# A nanobody against the flagellar chaperone FliS

Let's begin with a glutamine. It sits on a helix of our target, a polar side chain beside a patch of leucine, methionine and phenylalanine, and it offers a partner both an amide for hydrogen bonding and a short carbon stem to lean on. The target is FliS, a flagellar export chaperone from Nocardioidaceae, and our binder is a nanobody. Nothing here has been tested at the bench: the structures and all effects on binding are a model's predictions.

Here is the target: MNALTAHAAYQSNAVSTASPARLLVMLLERLVLDVERGRGAQQLGDWESAHKHLIHAQDIVLELESSLQVDKMQGGAELAALYAFLRNQLVQANIRRDPQLSTEALGLAQQMCDTWREAAMAAAIQ

And here is the starting nanobody: EVQLVESGGGVVQPGRSLRLSCAASGFSVSSYDMHWVRQAPGKGLEWIGNIDKGGTTIYNPSLKSLVTISRDDSTNTLYLQMNSLRAEDTAIYYCARLRVDYEIGQLVMDSWGKGTLVTVSS

Backbone model:
């Protein structure tokens, strides 16, 4: 098997596309981690740590929102509405120091992450 | 072909209830996270809530006491139950499916329907 054939097979079996797919997975996994840590800090009354984590989570959602400029987005407005809601939920969770708002944001972030993981698993099965 | 068809809208009096339907074809509603969004006149889209594959729901807190999302796998239909309707609930309501677009490596919301109009008027 020559290197060109092996390289092509690797790329065709990778999750969607090599670079954008890896970036999205990394962002979603980091988002989940940040919200988990932020909520945990809130539950301990560590408001400085909670703030740091929840701000980073908000920055990730902003990155997801800005990446929606990838053209011809059928359904892009609906996804933008979801991201805008999530970012505002994280803002409110931080400002109000409310771990229940963090719990709901975490659930949504986890659902998005799980959707990607399941799609990646489906694509890997030949 | 994948299709989503919203129905059940209409003119209702404030304080009444209404159930909206979203009939799906070309895929199973139980296999995807399904979402409701709405657009009031002159405003942008507002996210209402979702139901995930396992049946867990998450709602916009501003609407949490007023809405319930459910699905019926046997009819492949998603529902939005709305109670205690107010004038500000006047909007076009859309359902959408969350999925992954493998080619561009992104999450995508599929919203294929024209929506269903709810008008809350005294």
């Amino acid at each position: 098997m020559n290197a060109l054939t092996a390289h092509a097979a690797y790329q065709s079996n990778a999750v969607s596309t090599a670079s954008p797919a890896r970036l999205l997975v990394m962002l979603l996994e980091r988002l989940v981690l940040d919200v988990e840590r932020g909520r945990g800090a809130q539950q301990l009354g560590d408001w400085e740590s909670a703030h740091k984590h929840l701000i980073h989570a908000q920055d990730i959602v902003l990155e997801l929102e800005s990446s929606l400029q990838v053209d011809k987005m059928q359904g892009g407005a609906e996804l933008a509405a979801l991201y805008a809601f999530l970012r505002n939920q994280l803002v409110q969770a931080n400002i109000r120091r409310d771990p229940q708002l963090s719990t709901e944001a975490l659930g949504l972030a986890q659902q998005m992450c799980d959707t990607w993981r399941e799609a990646a698993m489906a694509a890997a099965i030949q | 072909e994948v299709q989503l068809v919203e129905s059940g809208g209409g003119v209702v009096q404030p304080g009444r209830s209404l159930r909206l339907s979203c009939a799906a074809s070309g895929f199973s509603v139980s296999s995807y996270d399904m979402h409701w969004v709405r657009q009031a006149p002159g405003k942008g889209l507002e996210w209402i809530g979702n139901i995930d594959k396992g049946g867990t729901t998450i709602y916009n807190p501003s609407l949490k006491s007023l809405v319930t999302i459910s699905r019926d796998d046997s009819t492949n239909t998603l529902y939005l139950q709305m109670n205690s309707l107010r004038a500000e609930d006047t909007a076009i309501y859309y359902c959408a499916r969350l999925r992954v677009d493998y080619e561009i490596g992104q999450l995508v919301m599929d919203s294929w329907g024209k929506g269903t109009l709810v008008t809350v008027s005294s």

We number each chain sequentially, without an antibody numbering scheme, which makes our glutamine target Q111. At the start, the binder's CDR2 hydrogen-bonds to it, framework W47 covers target L82, F85 and L108, and CDR3 stretches from target E78 across to W116. Each design is made from the best one so far, which we call the parent, and is compared with it.

## Around Q111 and L82

Our first edit is D33L, in CDR1, and it outperforms the starting design in silico. The aspartate only grazes target Q111 and T115, whereas the leucine rests against Q111, as binder I58 now does too. Some contacts go, including the hydrogen bond from binder D52 to that glutamine. Plausibly, replacing a poorly partnered charge with nonpolar surface is worth the price. D33L carries forward.

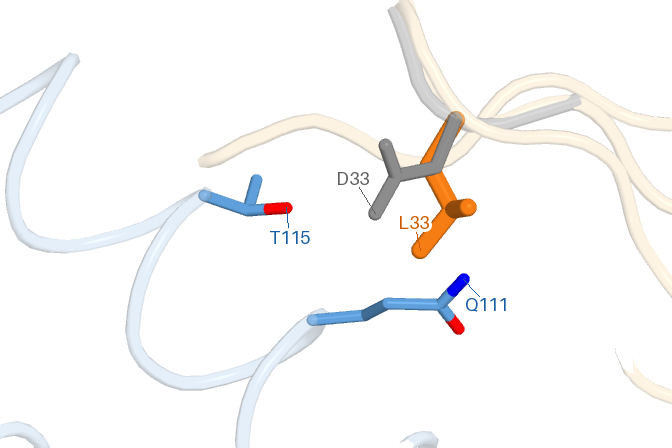
D33L beside target Q111 and T115, with the old side chain in gray, the new one in orange and target residues in blue. Throughout, dashed lines are the polar contacts of just the one model drawn; only those that persist from model to model count as bonds in the text.

Next comes N50L, in CDR2, and the modelled interaction gets much weaker. The asparagine hydrogen-bonds to target Q111; with leucine, the nanobody cannot be placed reliably at all. The two side chains are similar in size, so the likely problem is the missing polar partner for the glutamine.

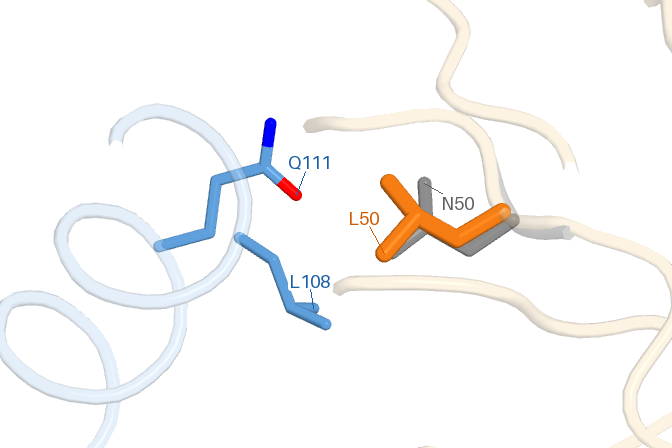
N50L, shown with target L108 and Q111.

In CDR3, M109H gives a far poorer predicted binder. The methionine lies along target E78, L79 and L82, and the histidine version yields no trustworthy complex to inspect. We can only infer that a polar ring is a poor substitute for a flexible, oily chain beside those leucines.

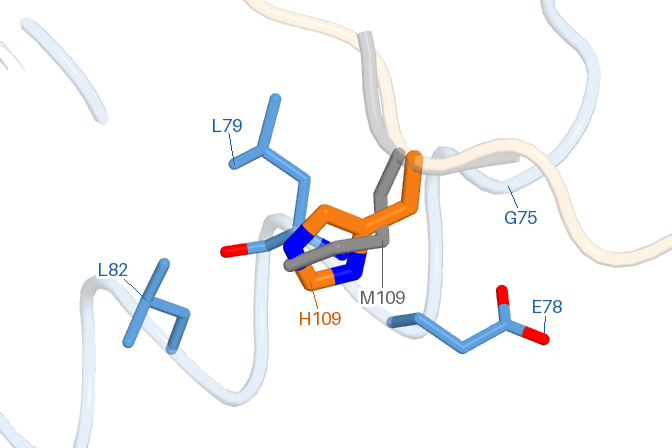
M109H, shown with target G75, E78, L79 and L82.

## The CDR3 tip and W116

Now take Y102F, which is expected to enhance affinity. Both rings touch target A21, W116 and A120, but phenylalanine trades A123 for A119. Nearby, binder I104 picks up target M73, and binder Q106 hydrogen-bonds to the backbone of target S67. Alanine and tryptophan make a largely nonpolar surface, which probably has little use for a hydroxyl. The parent becomes D33L/Y102F.

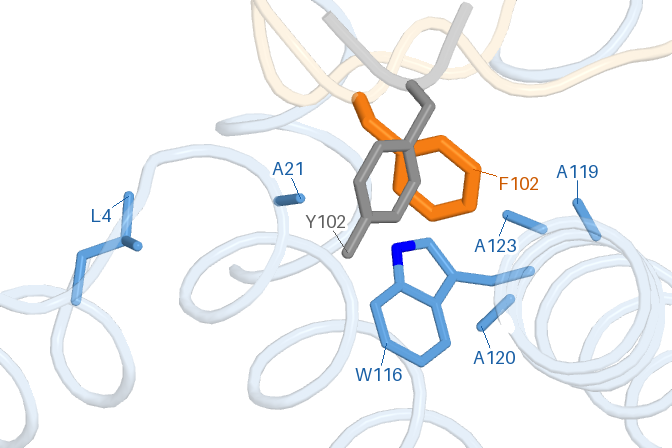
Y102F among target A21, W116, A119, A120 and A123.

A little farther along the loop, G105F is predicted to be strongly deleterious. The glycine just brushes target P20, A21 and L24, and the new ring does settle against P20 and A21. But the neighbors rearrange: despite some added contacts, binder I104 loses target M73, and binder L107 loses target L79. The loop may need glycine's small size or backbone freedom to sit properly.

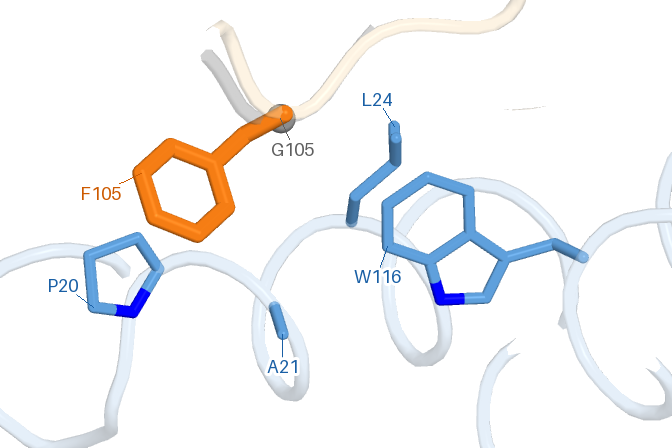
G105F near target P20, A21, L24 and W116.

What about F102I? It underperforms the parent in silico. Isoleucine keeps target W116 and A119 but gives up A21 and A120. Being hydrophobic seems insufficient here, since a short, branched chain cannot span the patch as the flat ring does. We keep phenylalanine.

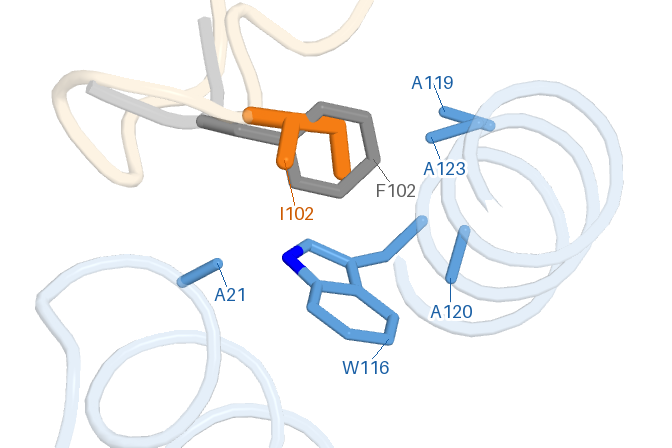
F102I with target A21, W116, A119, A120 and A123.

## CDR2 and the hydrophobic center

Back in CDR2, D52G is expected to reduce affinity sharply. In this parent the aspartate hardly reaches target Q111, and glycine makes no consistent contact. Elsewhere, binder F102 slips off target A21. Such small changes don't explain so large an effect, though glycine may loosen the loop.

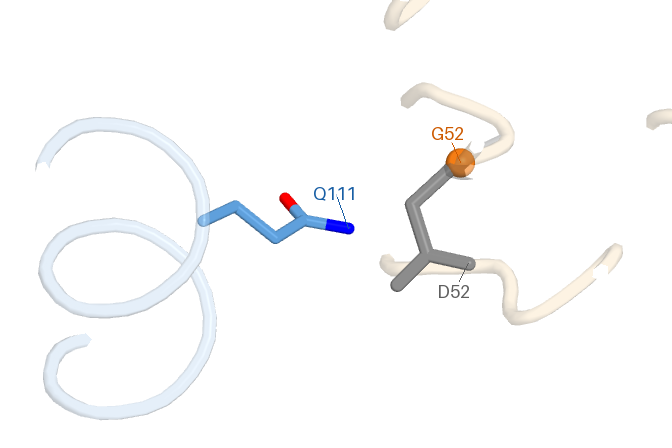
D52G next to target Q111.

Now we have a pair of edits, K53S/L107F, and the modelled interaction gets stronger. In CDR2, lysine's salt bridge to target E118 becomes a hydrogen bond from serine. In CDR3, phenylalanine keeps the leucine's contacts with target L28, L79 and M112, lets go of L24, and adds Y83 and T115. Binder D52 and the backbone of binder T56 also gain hydrogen bonds to target Q111.

The larger ring may fill this hydrophobic hollow more completely, but the edits arrive together, so we cannot credit either alone. Both join the parent.

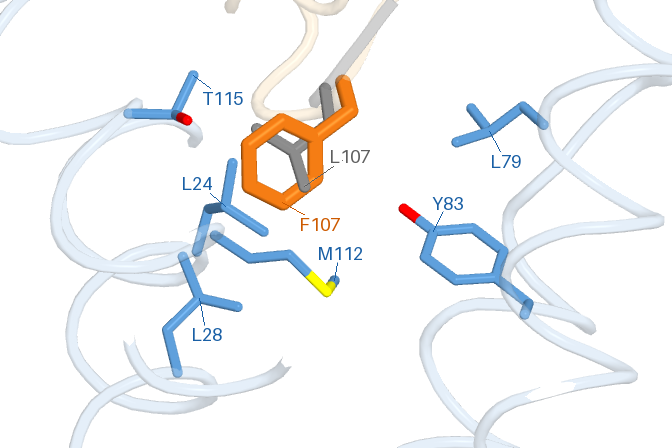
L107F surrounded by target L24, L28, L79, Y83, M112 and T115.

With M109F, the design underperforms in silico by a wide margin. The ring still meets target E78, L79 and L82, though it misses G75, which methionine reaches. Around it, binder S111 loses its hydrogen bond and packing with target E78, and binder L98 leaves target T115. Taken with the histidine result, this suggests that the site wants a slender, flexible chain and has trouble accommodating a ring.

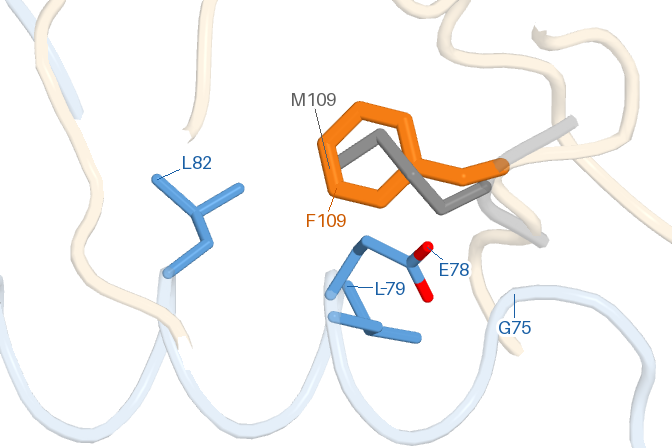
M109F against target G75, E78, L79 and L82.

## The E118 edge and the L82 patch

The edit S53R is predicted to be neutral. Arginine forms a salt bridge with target E118 in place of serine's hydrogen bond, while the backbone of binder T56 loses its bond to target Q111. A charge pair at the edge of an interface competes with water, which may be why it brings no net gain. Serine stays.

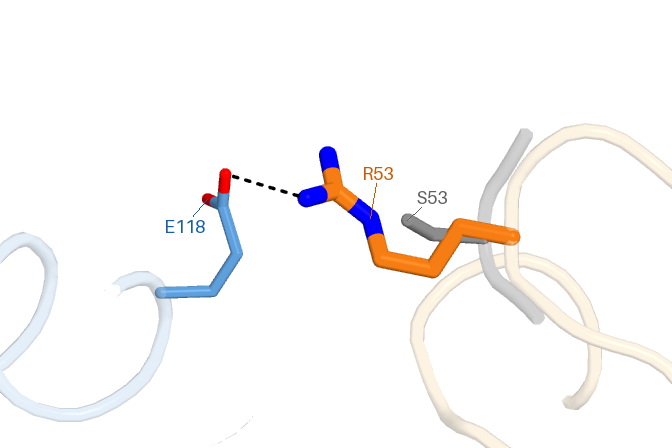
S53R facing target E118.

Combine H35K/F102W, in CDR1 and CDR3, and we get a much poorer predicted binder. In the parent, the histidine touches target L82 and the phenylalanine covers the patch around target W116. The edited nanobody has no dependable docked arrangement. A charge beside leucine could be responsible, or an oversized ring, or both; this design cannot separate them.

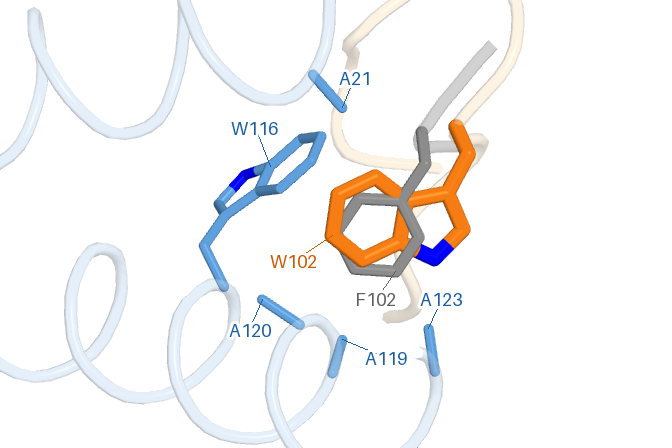
F102W with target A21, W116, A119, A120 and A123.

With S53F, expected affinity is essentially unchanged. The hydrogen bond to target E118 goes, and the ring lies across target D114, T115 and E118 instead. Serine, arginine and phenylalanine thus fare alike despite very different chemistry, so this position looks tolerant. The parent stands.

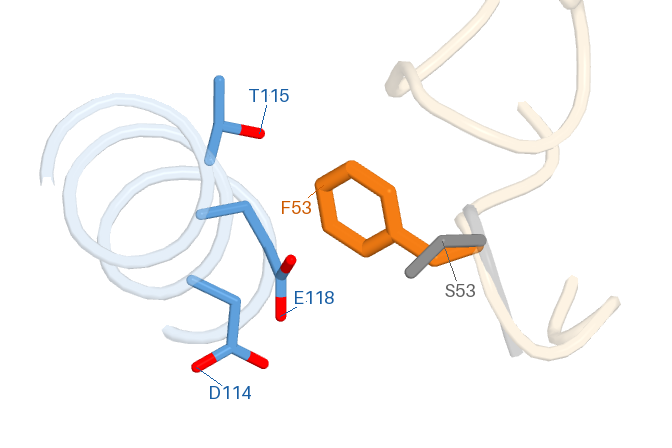
S53F alongside target D114, T115 and E118.

Now H35Y, on its own: the modelled interaction becomes far weaker. Tyrosine touches target L82 just as histidine does, so look at the neighbors. Binder M109 loses target G75 and L79, and binder L98 loses target T115. A reasonable inference is that the longer side chain crowds the base of CDR3. Lysine is also longer than histidine, which would fit the earlier pair.

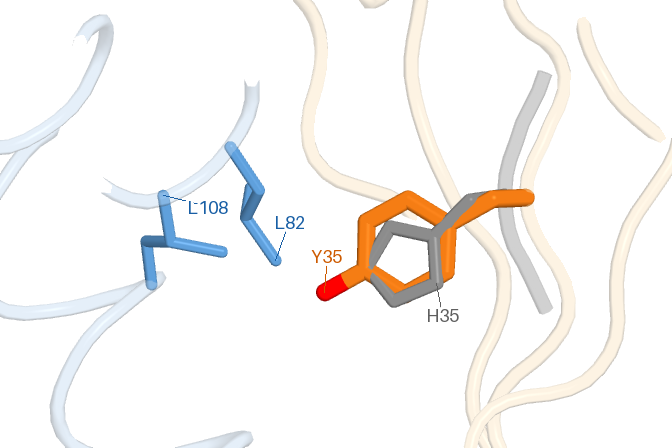
H35Y near target L82 and L108.

## Along the Q111 helix

At the base of CDR3, L98F performs about as well as the parent in silico. Leucine touches target T115, and phenylalanine extends that to L82 and M112. Meanwhile, binder V100 comes off target T115, and binder D52 and T56 lose contacts with target Q111. The gains and losses appear to cancel, and the edit is not kept.

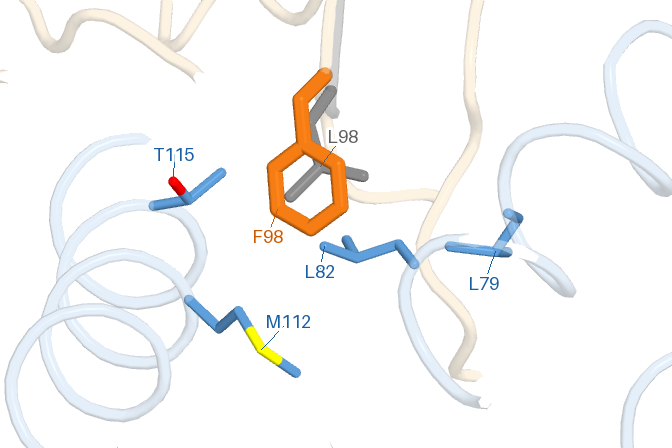
L98F among target L79, L82, M112 and T115.

In CDR2, D52S is predicted to be neutral. Serine stays against target Q111 without making the aspartate's hydrogen bond, and binder M109 loses target G75. So neither the charge nor that bond seems essential. Recall glycine at this position, although in an earlier parent: together, the results suggest that even a small side chain helps hold the loop's shape. We retain aspartate.

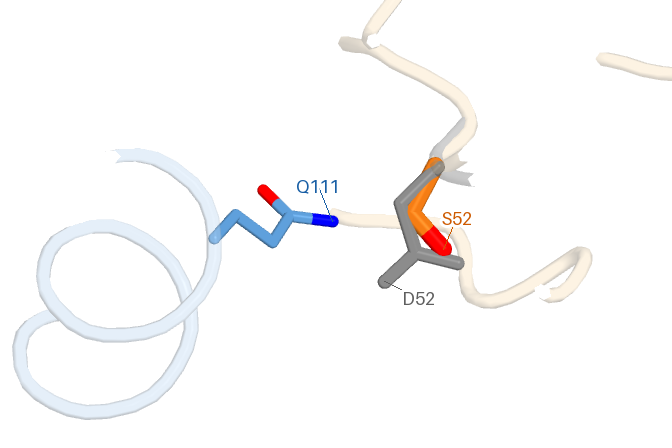
D52S next to target Q111.

## The whole interface

The best design overall is D33L/K53S/Y102F/L107F. It is a far better predicted binder than the start, and its interface is modelled with confidence.

Here is its sequence: EVQLVESGGGVVQPGRSLRLSCAASGFSVSSYLMHWVRQAPGKGLEWIGNIDSGGTTIYNPSLKSLVTISRDDSTNTLYLQMNSLRAEDTAIYYCARLRVDFEIGQFVMDSWGKGTLVTVSS

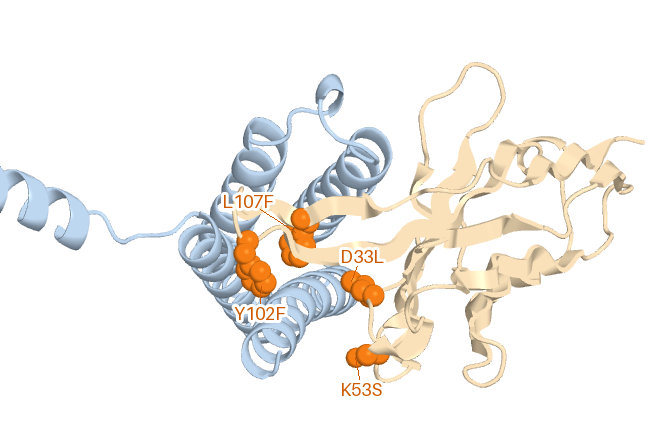
The final complex, with FliS in pale blue, the nanobody in pale orange and the side chains of D33L/K53S/Y102F/L107F as orange spheres.

So what does FliS want from a binder? The predictions favor well-fitted hydrophobic side chains on CDR3: phenylalanine at binder 102 over target W116 and its neighboring alanines, and flexible methionine at binder 109 along target E78, L79 and L82. They also favor phenylalanine at binder 107, between target L28, Y83 and M112, though we see it introduced only together with K53S. Framework W47 covers the patch around target F85, but no edit tests it.

Around target Q111, they favor a mixture, with leucine at binder 33 for packing, asparagine at 50 for hydrogen bonding, and a small polar side chain at 52. Binder 53, facing target E118, leaves us real freedom, and binder 98 accepts leucine or phenylalanine.

What the predictions tell us to avoid on the binder is leucine at 50, glycine at 52, a short branched chain at 102, rings at 109, and extra bulk at H35 or G105. A larger side chain may touch more of this target, but always ask what its neighbors give up to make room.